Sequence changes in an antibody Fv directed at a HicA family toxin

The target is a type II toxin-antitoxin system HicA family toxin from Planctomycetota.

Target sequence: MKRLSGKDMCRALERKGWRFARIKSSHHIYISPDGLRSVPVPVHGNKTLPIGTQRVFMRQTGLSTADL

Starting Fv, with VH and VL each numbered sequentially: VH: EVKLEESGAELVRPGASVTLSCAASGYTFTDYDMHWVKQPPVGGLEWIGTLNPYYGTAAYNQNFKGRATLTADKSSSTAYMELRSLTSEDSAVYYCTRLTFDIIDDEIVRYLDYWGQGTSVTVSS VL: DIQMTQSPSSLSASLGGKVTITCQSSQDIYKNLGWYQHKPGKGPRLLIHYASRPEPDIPSRFSGSGSGRDYSFSISNLEPEDTATYYCLQGYSFPFTFGAGTKLELK

Predicted complex (target, then binder):
């Protein structure tokens, strides 16, 4: 599975229609296209997300490996 | 100190509308989604919907079938819920409550951490 | 929608005793479960989030556990102020859903 940084995750979400809402601490908050969900993406420069965190984001947002 | 101060009790007639307010203080209003919850006189708590105060977007429980509208005023840090076409079944206490989140064990965790005192709405026939 | 099955619906217990309340979700909620105390005339109070993490200033006699679909909440060393209705809430997906509640009365 392609490993993403927090910034890469934000770009992947944007490509799928998620919208940036705000930054809270190191978390970039994104809202789903239908407005029903928000997710806090941890962004630490170009540092790769822990694999467990990336998997949770994919489960919670519906991103597939093809979307990475 | 986080506070959610709700508007006072309402006595309304069937078919009318009511607007409830929730004034937030002690935190940055646009950083946290505001949720609303119904407590009927009999039965348990029911989730009404969520408002993103940054964009002003909202999502609703289907049980409220377009009768509820959630809005916010950023300048006063106040969230609002309008309930329309009221019936006796809408007689309840209504709470505003703040959504927060954390990342624990890599999981995104969401919970309602602060609540208003509740607004009683009585719909008399 | 995720259903939350809470039991029992009511409890009667003695001061100093212990009670346990359970909630079962209709699907895995990945510990996105909170326990709330609700007293008449007041807003609900969050006691525990993430199934087992107490909020600041919550007495240690309140505890929670569980994972997957099965969750438990216990109060030990019961005190008179523990008389309340207790709810679980899943915060995993909309609509957020509560258990039906457990009314606790002390003898």
């Amino acid at each position: 599975m392609k490993r993403l940084s927090g910034k890469d995750m934000c770009r992947a979400l944007e490509r799928k229609g998620w919208r940036f809402a705000r930054i809270k601490s190191s978390h970039h908050i994104y809202i789903s296209p239908d407005g029903l969900r928000s997710v806090p993406v941890p962004v630490h420069g170009n540092k790769t997300l822990p694999i467990g965190t990336q998997r949770v984001f994919m489960r919670q947002t519906g991103l597939s490996t093809a979307d990475l | 100190e986080v506070k959610l101060e709700e508007s006072g009790a309402e006595l309304v007639r069937p078919g009318a509308s009511v607007t409830l307010s929730c004034a937030a203080s002690g935190y940055t209003f646009t950083d946290y989604d505001m949720h609303w919850v119904k407590q009927p006189p009999v039965g348990g708590l029911e989730w009404i919907g969520t408002l993103n105060p940054y964009y002003g977007t909202a999502a609703y429980n289907q049980n409220f079938k377009g009768r509820a509208t959630l809005t916010a005023d950023k300048s006063s840090s106040t969230a609002y819920m309008e309930l329309r076409s009221l019936t006796s079944e809408d007689s309840a206490v209504y709470y505003c409550t703040r959504l927060t989140f954390d990342i624990i064990d890599d999981e995104i965790v969401r919970y309602l951490d602060y609540w208003g005192q509740g607004t009683s709405v009585t719909v008399s026939s | 929608d995720i259903q939350m099955t809470q039991s029992p619906s009511s409890l009667s217990a003695s001061l100093g005793g212990k009670v346990t309340i359970t909630c079962q979700s209709s699907q895995d909620i990945y510990k996105n479960l909170g326990w709330y105390q609700h007293k008449p005339g007041k807003g609900p109070r969050l006691l525990i989030h993430y199934a087992s993490r107490p909020e600041p200033d919550i007495p240690s006699r309140f505890s929670g556990s569980g994972s997957g679909r099965d969750y438990s909440f216990s109060i030990s060393n019961l005190e008179p102020e523990d008389t309340a209705t207790y709810y679980c809430l899943q915060g995993y997906s909309f609509p957020f859903t509560f258990g039906a509640g457990t009314k606790l009365e002390l003898k």

All structures are predicted, and the binding outcomes are computed from them rather than measured.

The first variant combines VH D33N with VH Y55V and is predicted to boost binding. In CDR-H1, position 33 trades a salt bridge with target R22 for a hydrogen bond to the target L36 backbone. In CDR-H2, position 55 leaves target F20, A21 and I31 to rest against G35, whose backbone gains hydrogen bonds from VH N52 and T57. A closer fit to this target loop may explain the gain, though neither change can be credited alone. Both enter the parent sequence.

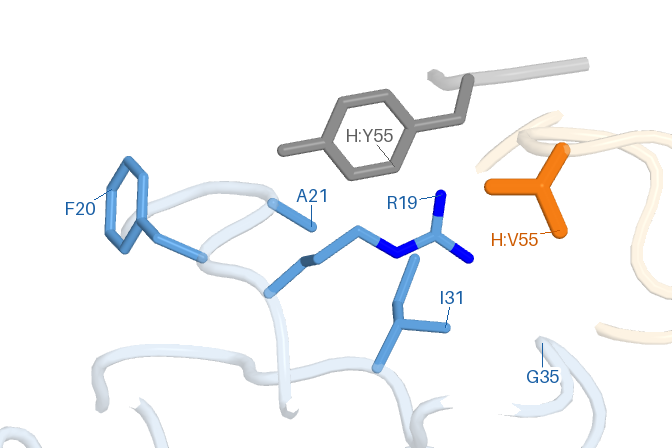
VH Y55V with target R19, F20, A21, I31 and G35, showing the old side chain in gray, the new in orange and target residues in blue. Only one of the repeated predictions is pictured each time, with dashes for its possible hydrogen bonds; a bond that most other predictions lack is treated as absent in the text.

Pairing VH D31T with VH N52D is predicted to diminish binding. Position 31 loses its salt bridge and backbone hydrogen bond to target R22, while position 52 gives up the target G35 backbone to form its own salt bridge with R22. VH N33 also turns from target L36 toward R22. Relocating the negative charge apparently does not repay the lost bonds to the loop.

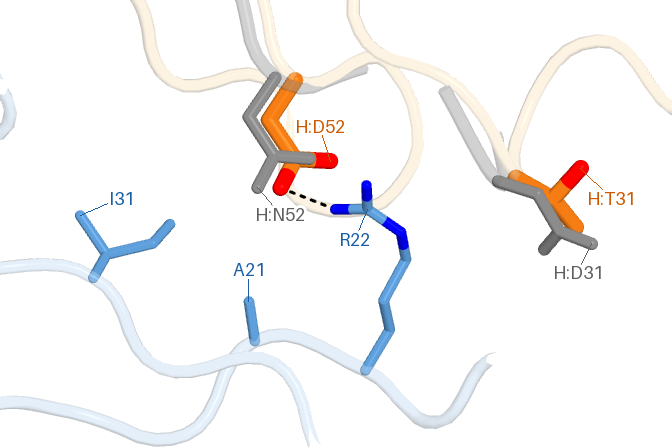
VH N52D and D31T with target A21, R22 and I31, the old binder overlaid on the new pose.

VH T30W sharply diminishes predicted binding. This CDR-H1 threonine only grazes target R22, and tryptophan finds no stable partner. Packing is also lost at VH Y54, T57 and I103, suggesting that the bulky ring disturbs how the loops sit.

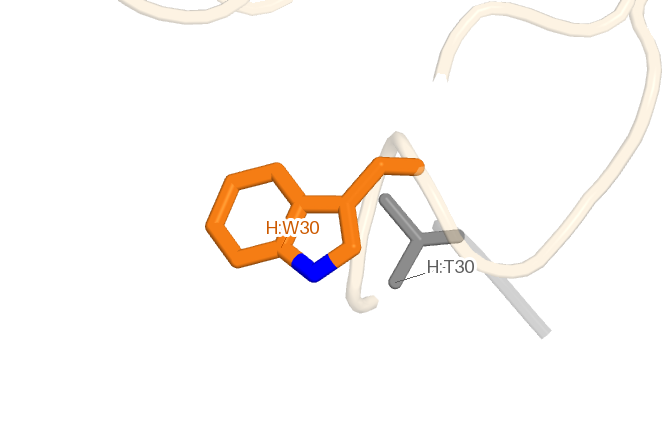
VH T30W, with no target residue near enough to be drawn.

VH E107I, in CDR-H3, is predicted to diminish binding greatly. The glutamate lies against target V56, forms a salt bridge with R59 and hydrogen bonds to Q60. Isoleucine can make neither polar interaction, a plausible cause, but the variant cannot be placed reliably on the target, so its contacts are unknown.

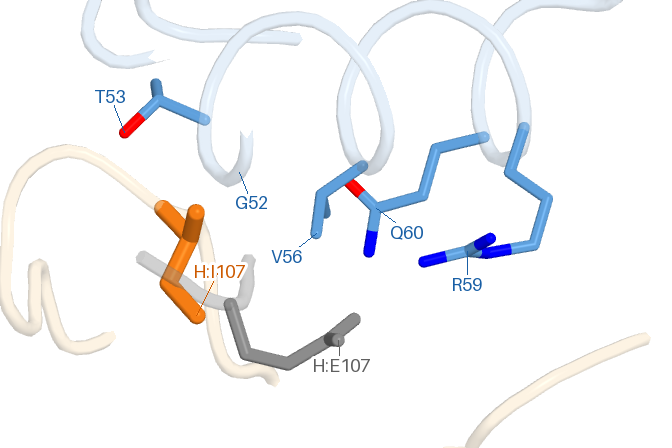
VH E107I with target G52, T53, V56, R59 and Q60.

With VH Y54H, predicted binding is essentially unchanged. The CDR-H2 tyrosine packs against target A21 and I31, whereas the smaller histidine only brushes I31. That packing seems to contribute little, and the parent sequence keeps tyrosine.

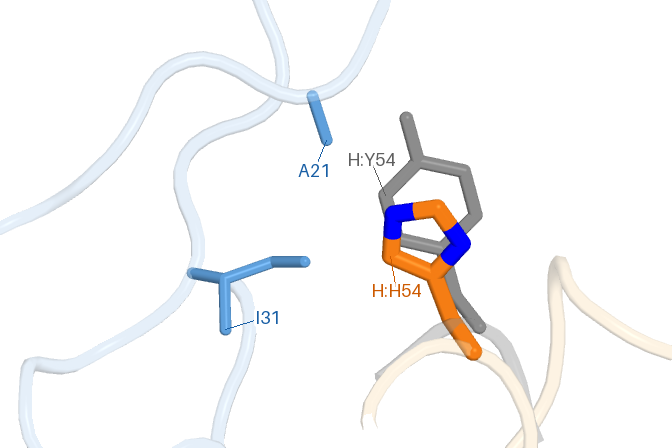
VH Y54H with target A21 and I31.

The charge reversal VH D31K is predicted to diminish binding severely. Aspartate pairs with target R22, and lysine would presumably replace that attraction with repulsion. The modelled complex is too uncertain to show where the lysine goes.

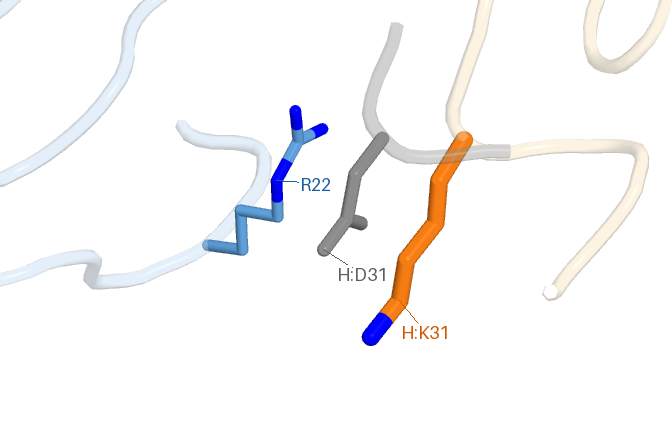
VH D31K with target R22.

VH I103L is predicted to boost binding. In CDR-H3, isoleucine contacts target P40, P42 and F57, and leucine retains the last two. Its different branching may suit this hydrophobic patch, but no new contact accounts for the gain. The change joins the parent sequence.

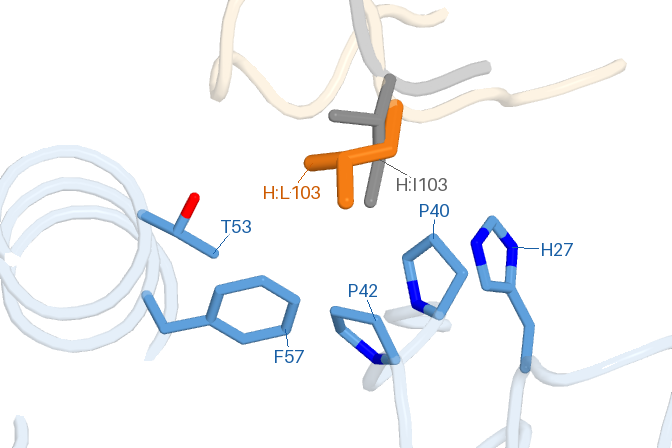
VH I103L with target H27, P40, P42, T53 and F57.

In CDR-L3, VL Y92K greatly diminishes predicted binding. Tyrosine hydrogen bonds to target R59, while lysine holds no lasting contact and would be a poor partner for a positively charged arginine. VH N33 and V55 also lose their hold on target L36 and G35, so the effect appears to spread across the interface.

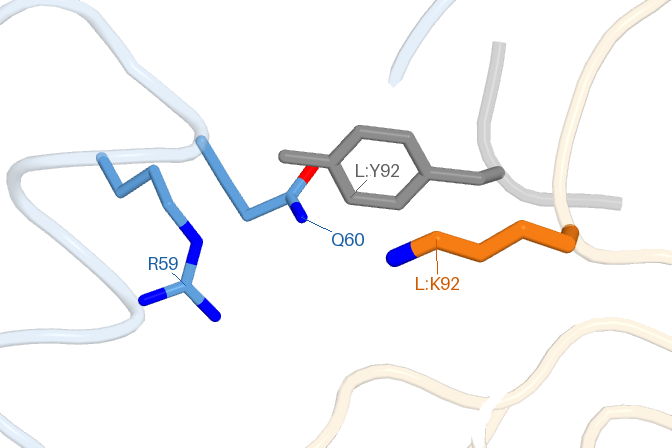
VL Y92K with target R59 and Q60.

Together, VH A58L and VL Y92G are predicted to diminish binding substantially. VH position 58 stays peripheral, skimming target L36 as alanine and D34 as leucine. Glycine removes the hydrogen bond to target R59, as lysine did, but adds no charge. This is consistent with a need for the tyrosine itself, although the two changes are not separated.

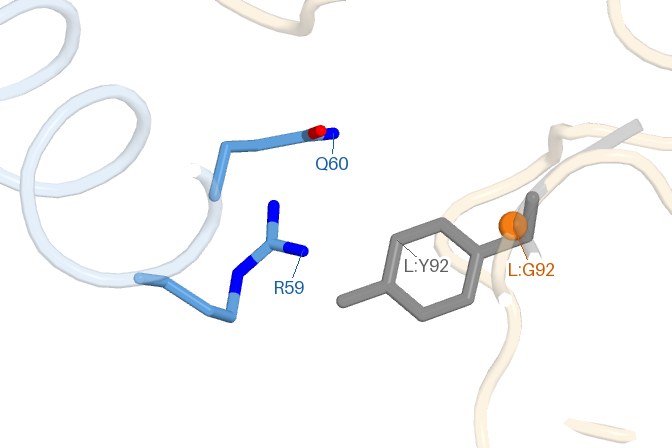
VL Y92G with target R59 and Q60.

VH L103N is predicted to diminish binding sharply. Leucine packs against target P42 and F57, whereas the similarly sized asparagine makes only glancing contact with these and with H27 and P40. With isoleucine and leucine both faring much better, the site appears to need a nonpolar side chain.

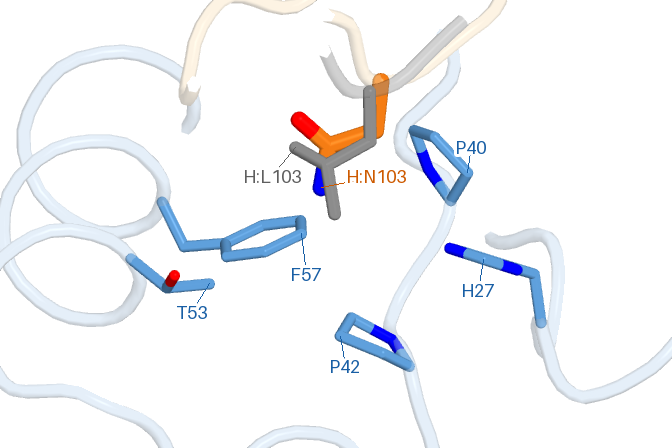
VH L103N with target H27, P40, P42, T53 and F57.

The CDR-H2 change VH T57V boosts predicted binding. Replacing the hydroxyl with a methyl group removes a hydrogen bond to the target G35 backbone, and valine instead packs against G35 and L36. VH E107 also gains contact with target V56. Nonpolar packing seems to be worth more here than the hydrogen bond, and the parent sequence takes the valine.

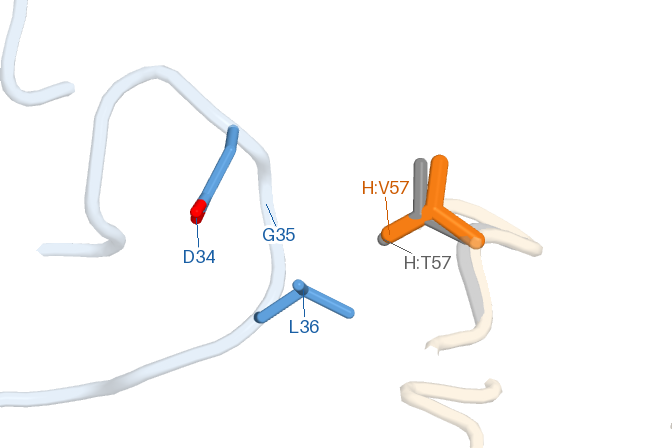
VH T57V with target D34, G35 and L36.

VH D106F is predicted to diminish binding. The CDR-H3 aspartate sits against target G52 and T53, at the start of a helix, and hydrogen bonds to T53. Phenylalanine keeps the packing and reaches target P50, but the added surface apparently does not make up for the lost polar interaction.

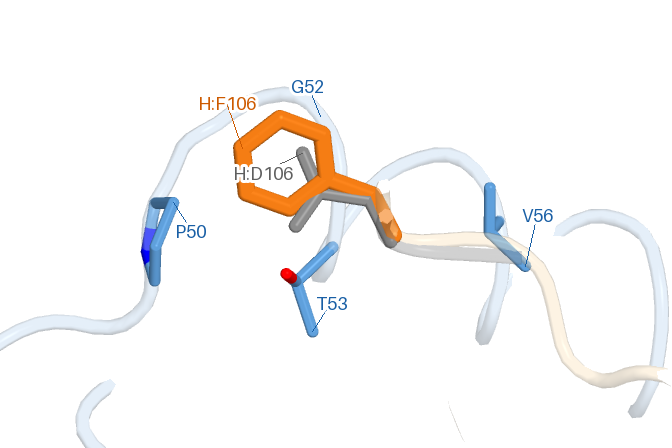
VH D106F with target P50, G52, T53 and V56.

A variant carrying VH F101L and VH E107Y is predicted to diminish binding greatly. At position 101, leucine keeps target S38 and P40 but no longer reaches I29. At position 107, tyrosine keeps target V56 but loses the bonds to R59 and Q60, and VH R110 loses its hydrogen bonds to target S38 and Q60. The result agrees with VH E107I in favoring glutamate, while the cost of leucine remains unresolved.

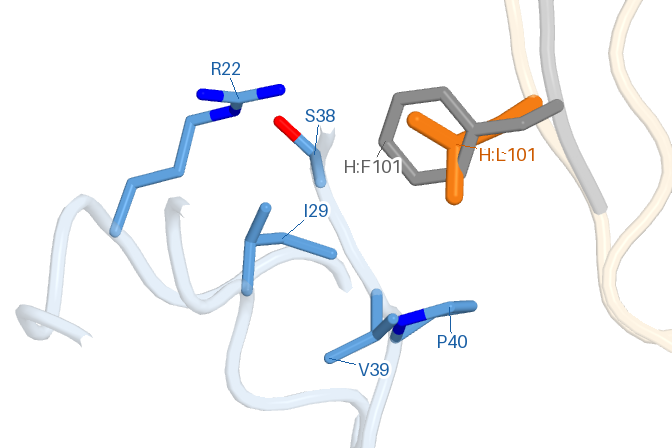
VH F101L with target R22, I29, S38, V39 and P40.

Combining VH I108W with VL Y92K severely diminishes predicted binding. The CDR-H3 isoleucine nestles among target V39, P40, V56, F57 and Q60. Tryptophan loses target V56 and F57 and the backbone hydrogen bond to Q60, perhaps because it is too large for the space between strand and helix. However, VL Y92K again removes the bond to target R59 and is very costly alone, so the share due to tryptophan is unclear.

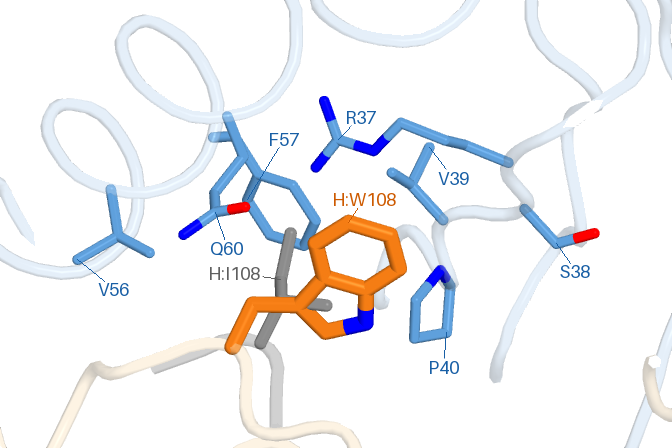
VH I108W with target R37, S38, V39, P40, V56, F57 and Q60.

VL F94L leaves predicted binding about level. The CDR-L3 phenylalanine rests on target L36 and R37, and leucine maintains neither contact, which suggests that this packing is dispensable. The change is not carried forward.

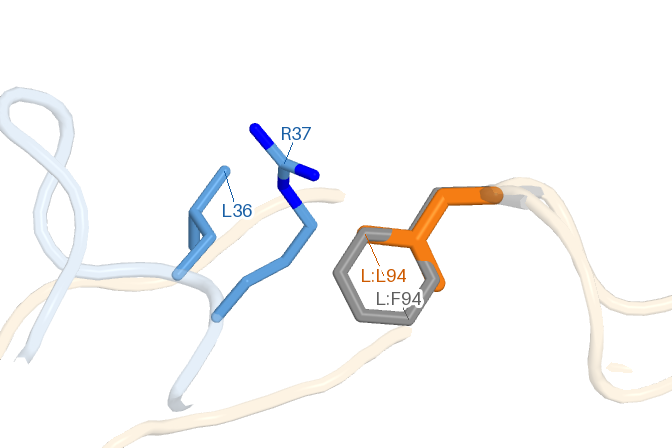
VL F94L with target L36 and R37.

Introducing both VH V55R and VH F101R is predicted to diminish binding greatly. Position 55 exchanges its packing on target G35 for loose contact with I31, S32, P33 and G35. Arginine at 101 preserves packing on target I29, S38 and P40 and adds a hydrogen bond to S38, but brings positive charge close to R22. Repulsion and the looser loop contact could each contribute.

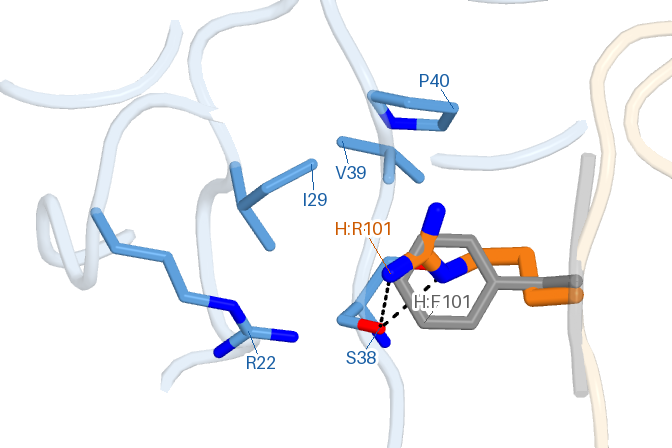
VH F101R with target R22, I29, S38, V39 and P40.

The best design carries VH D33N, Y55V, T57V and I103L with VL unchanged. Its interface is modelled with confidence, and the changes together are predicted to boost binding greatly over the start.

Final sequence: VH: EVKLEESGAELVRPGASVTLSCAASGYTFTDYNMHWVKQPPVGGLEWIGTLNPYVGVAAYNQNFKGRATLTADKSSSTAYMELRSLTSEDSAVYYCTRLTFDLIDDEIVRYLDYWGQGTSVTVSS VL: DIQMTQSPSSLSASLGGKVTITCQSSQDIYKNLGWYQHKPGKGPRLLIHYASRPEPDIPSRFSGSGSGRDYSFSISNLEPEDTATYYCLQGYSFPFTFGAGTKLELK

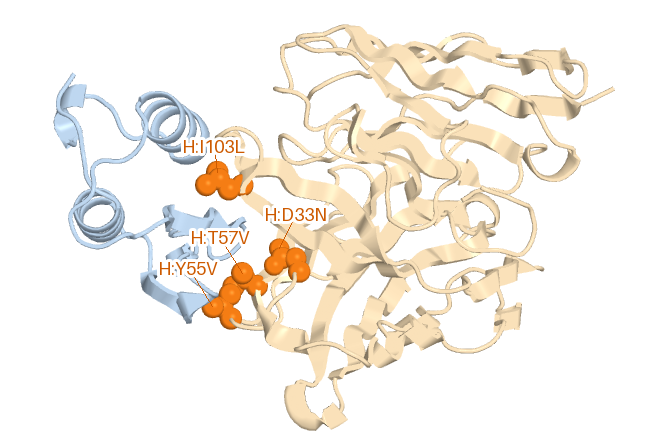
The final complex, with the target in pale blue, the binder in pale orange and side chains that differ from the start as orange spheres.

The predictions favor a hydrophobic CDR-H3 center flanked by polar partners for the target's arginines. Leucine is the best residue tried at VH 103, against target P42. VH F101 and I108 cover the neighboring surface around target P40, although neither is changed alone. Around them, the preferred residues are acidic at VH 31 for target R22, at VH 106 for target T53 and at VH 107 for target R59 and Q60, with VL Y92 also bonding to R59. The target loop at G35 and L36 is best matched by valine at VH 57 alongside the VH N33 and V55 pair, while VH 54 and VL 94 tolerate somewhat smaller side chains. The predictions argue against positive charge near target R22 or R59, a polar residue at VH 103, hydrophobic replacements for the CDR-H3 acids at VH 106 and 107, and tryptophan at VH 30 and possibly VH 108.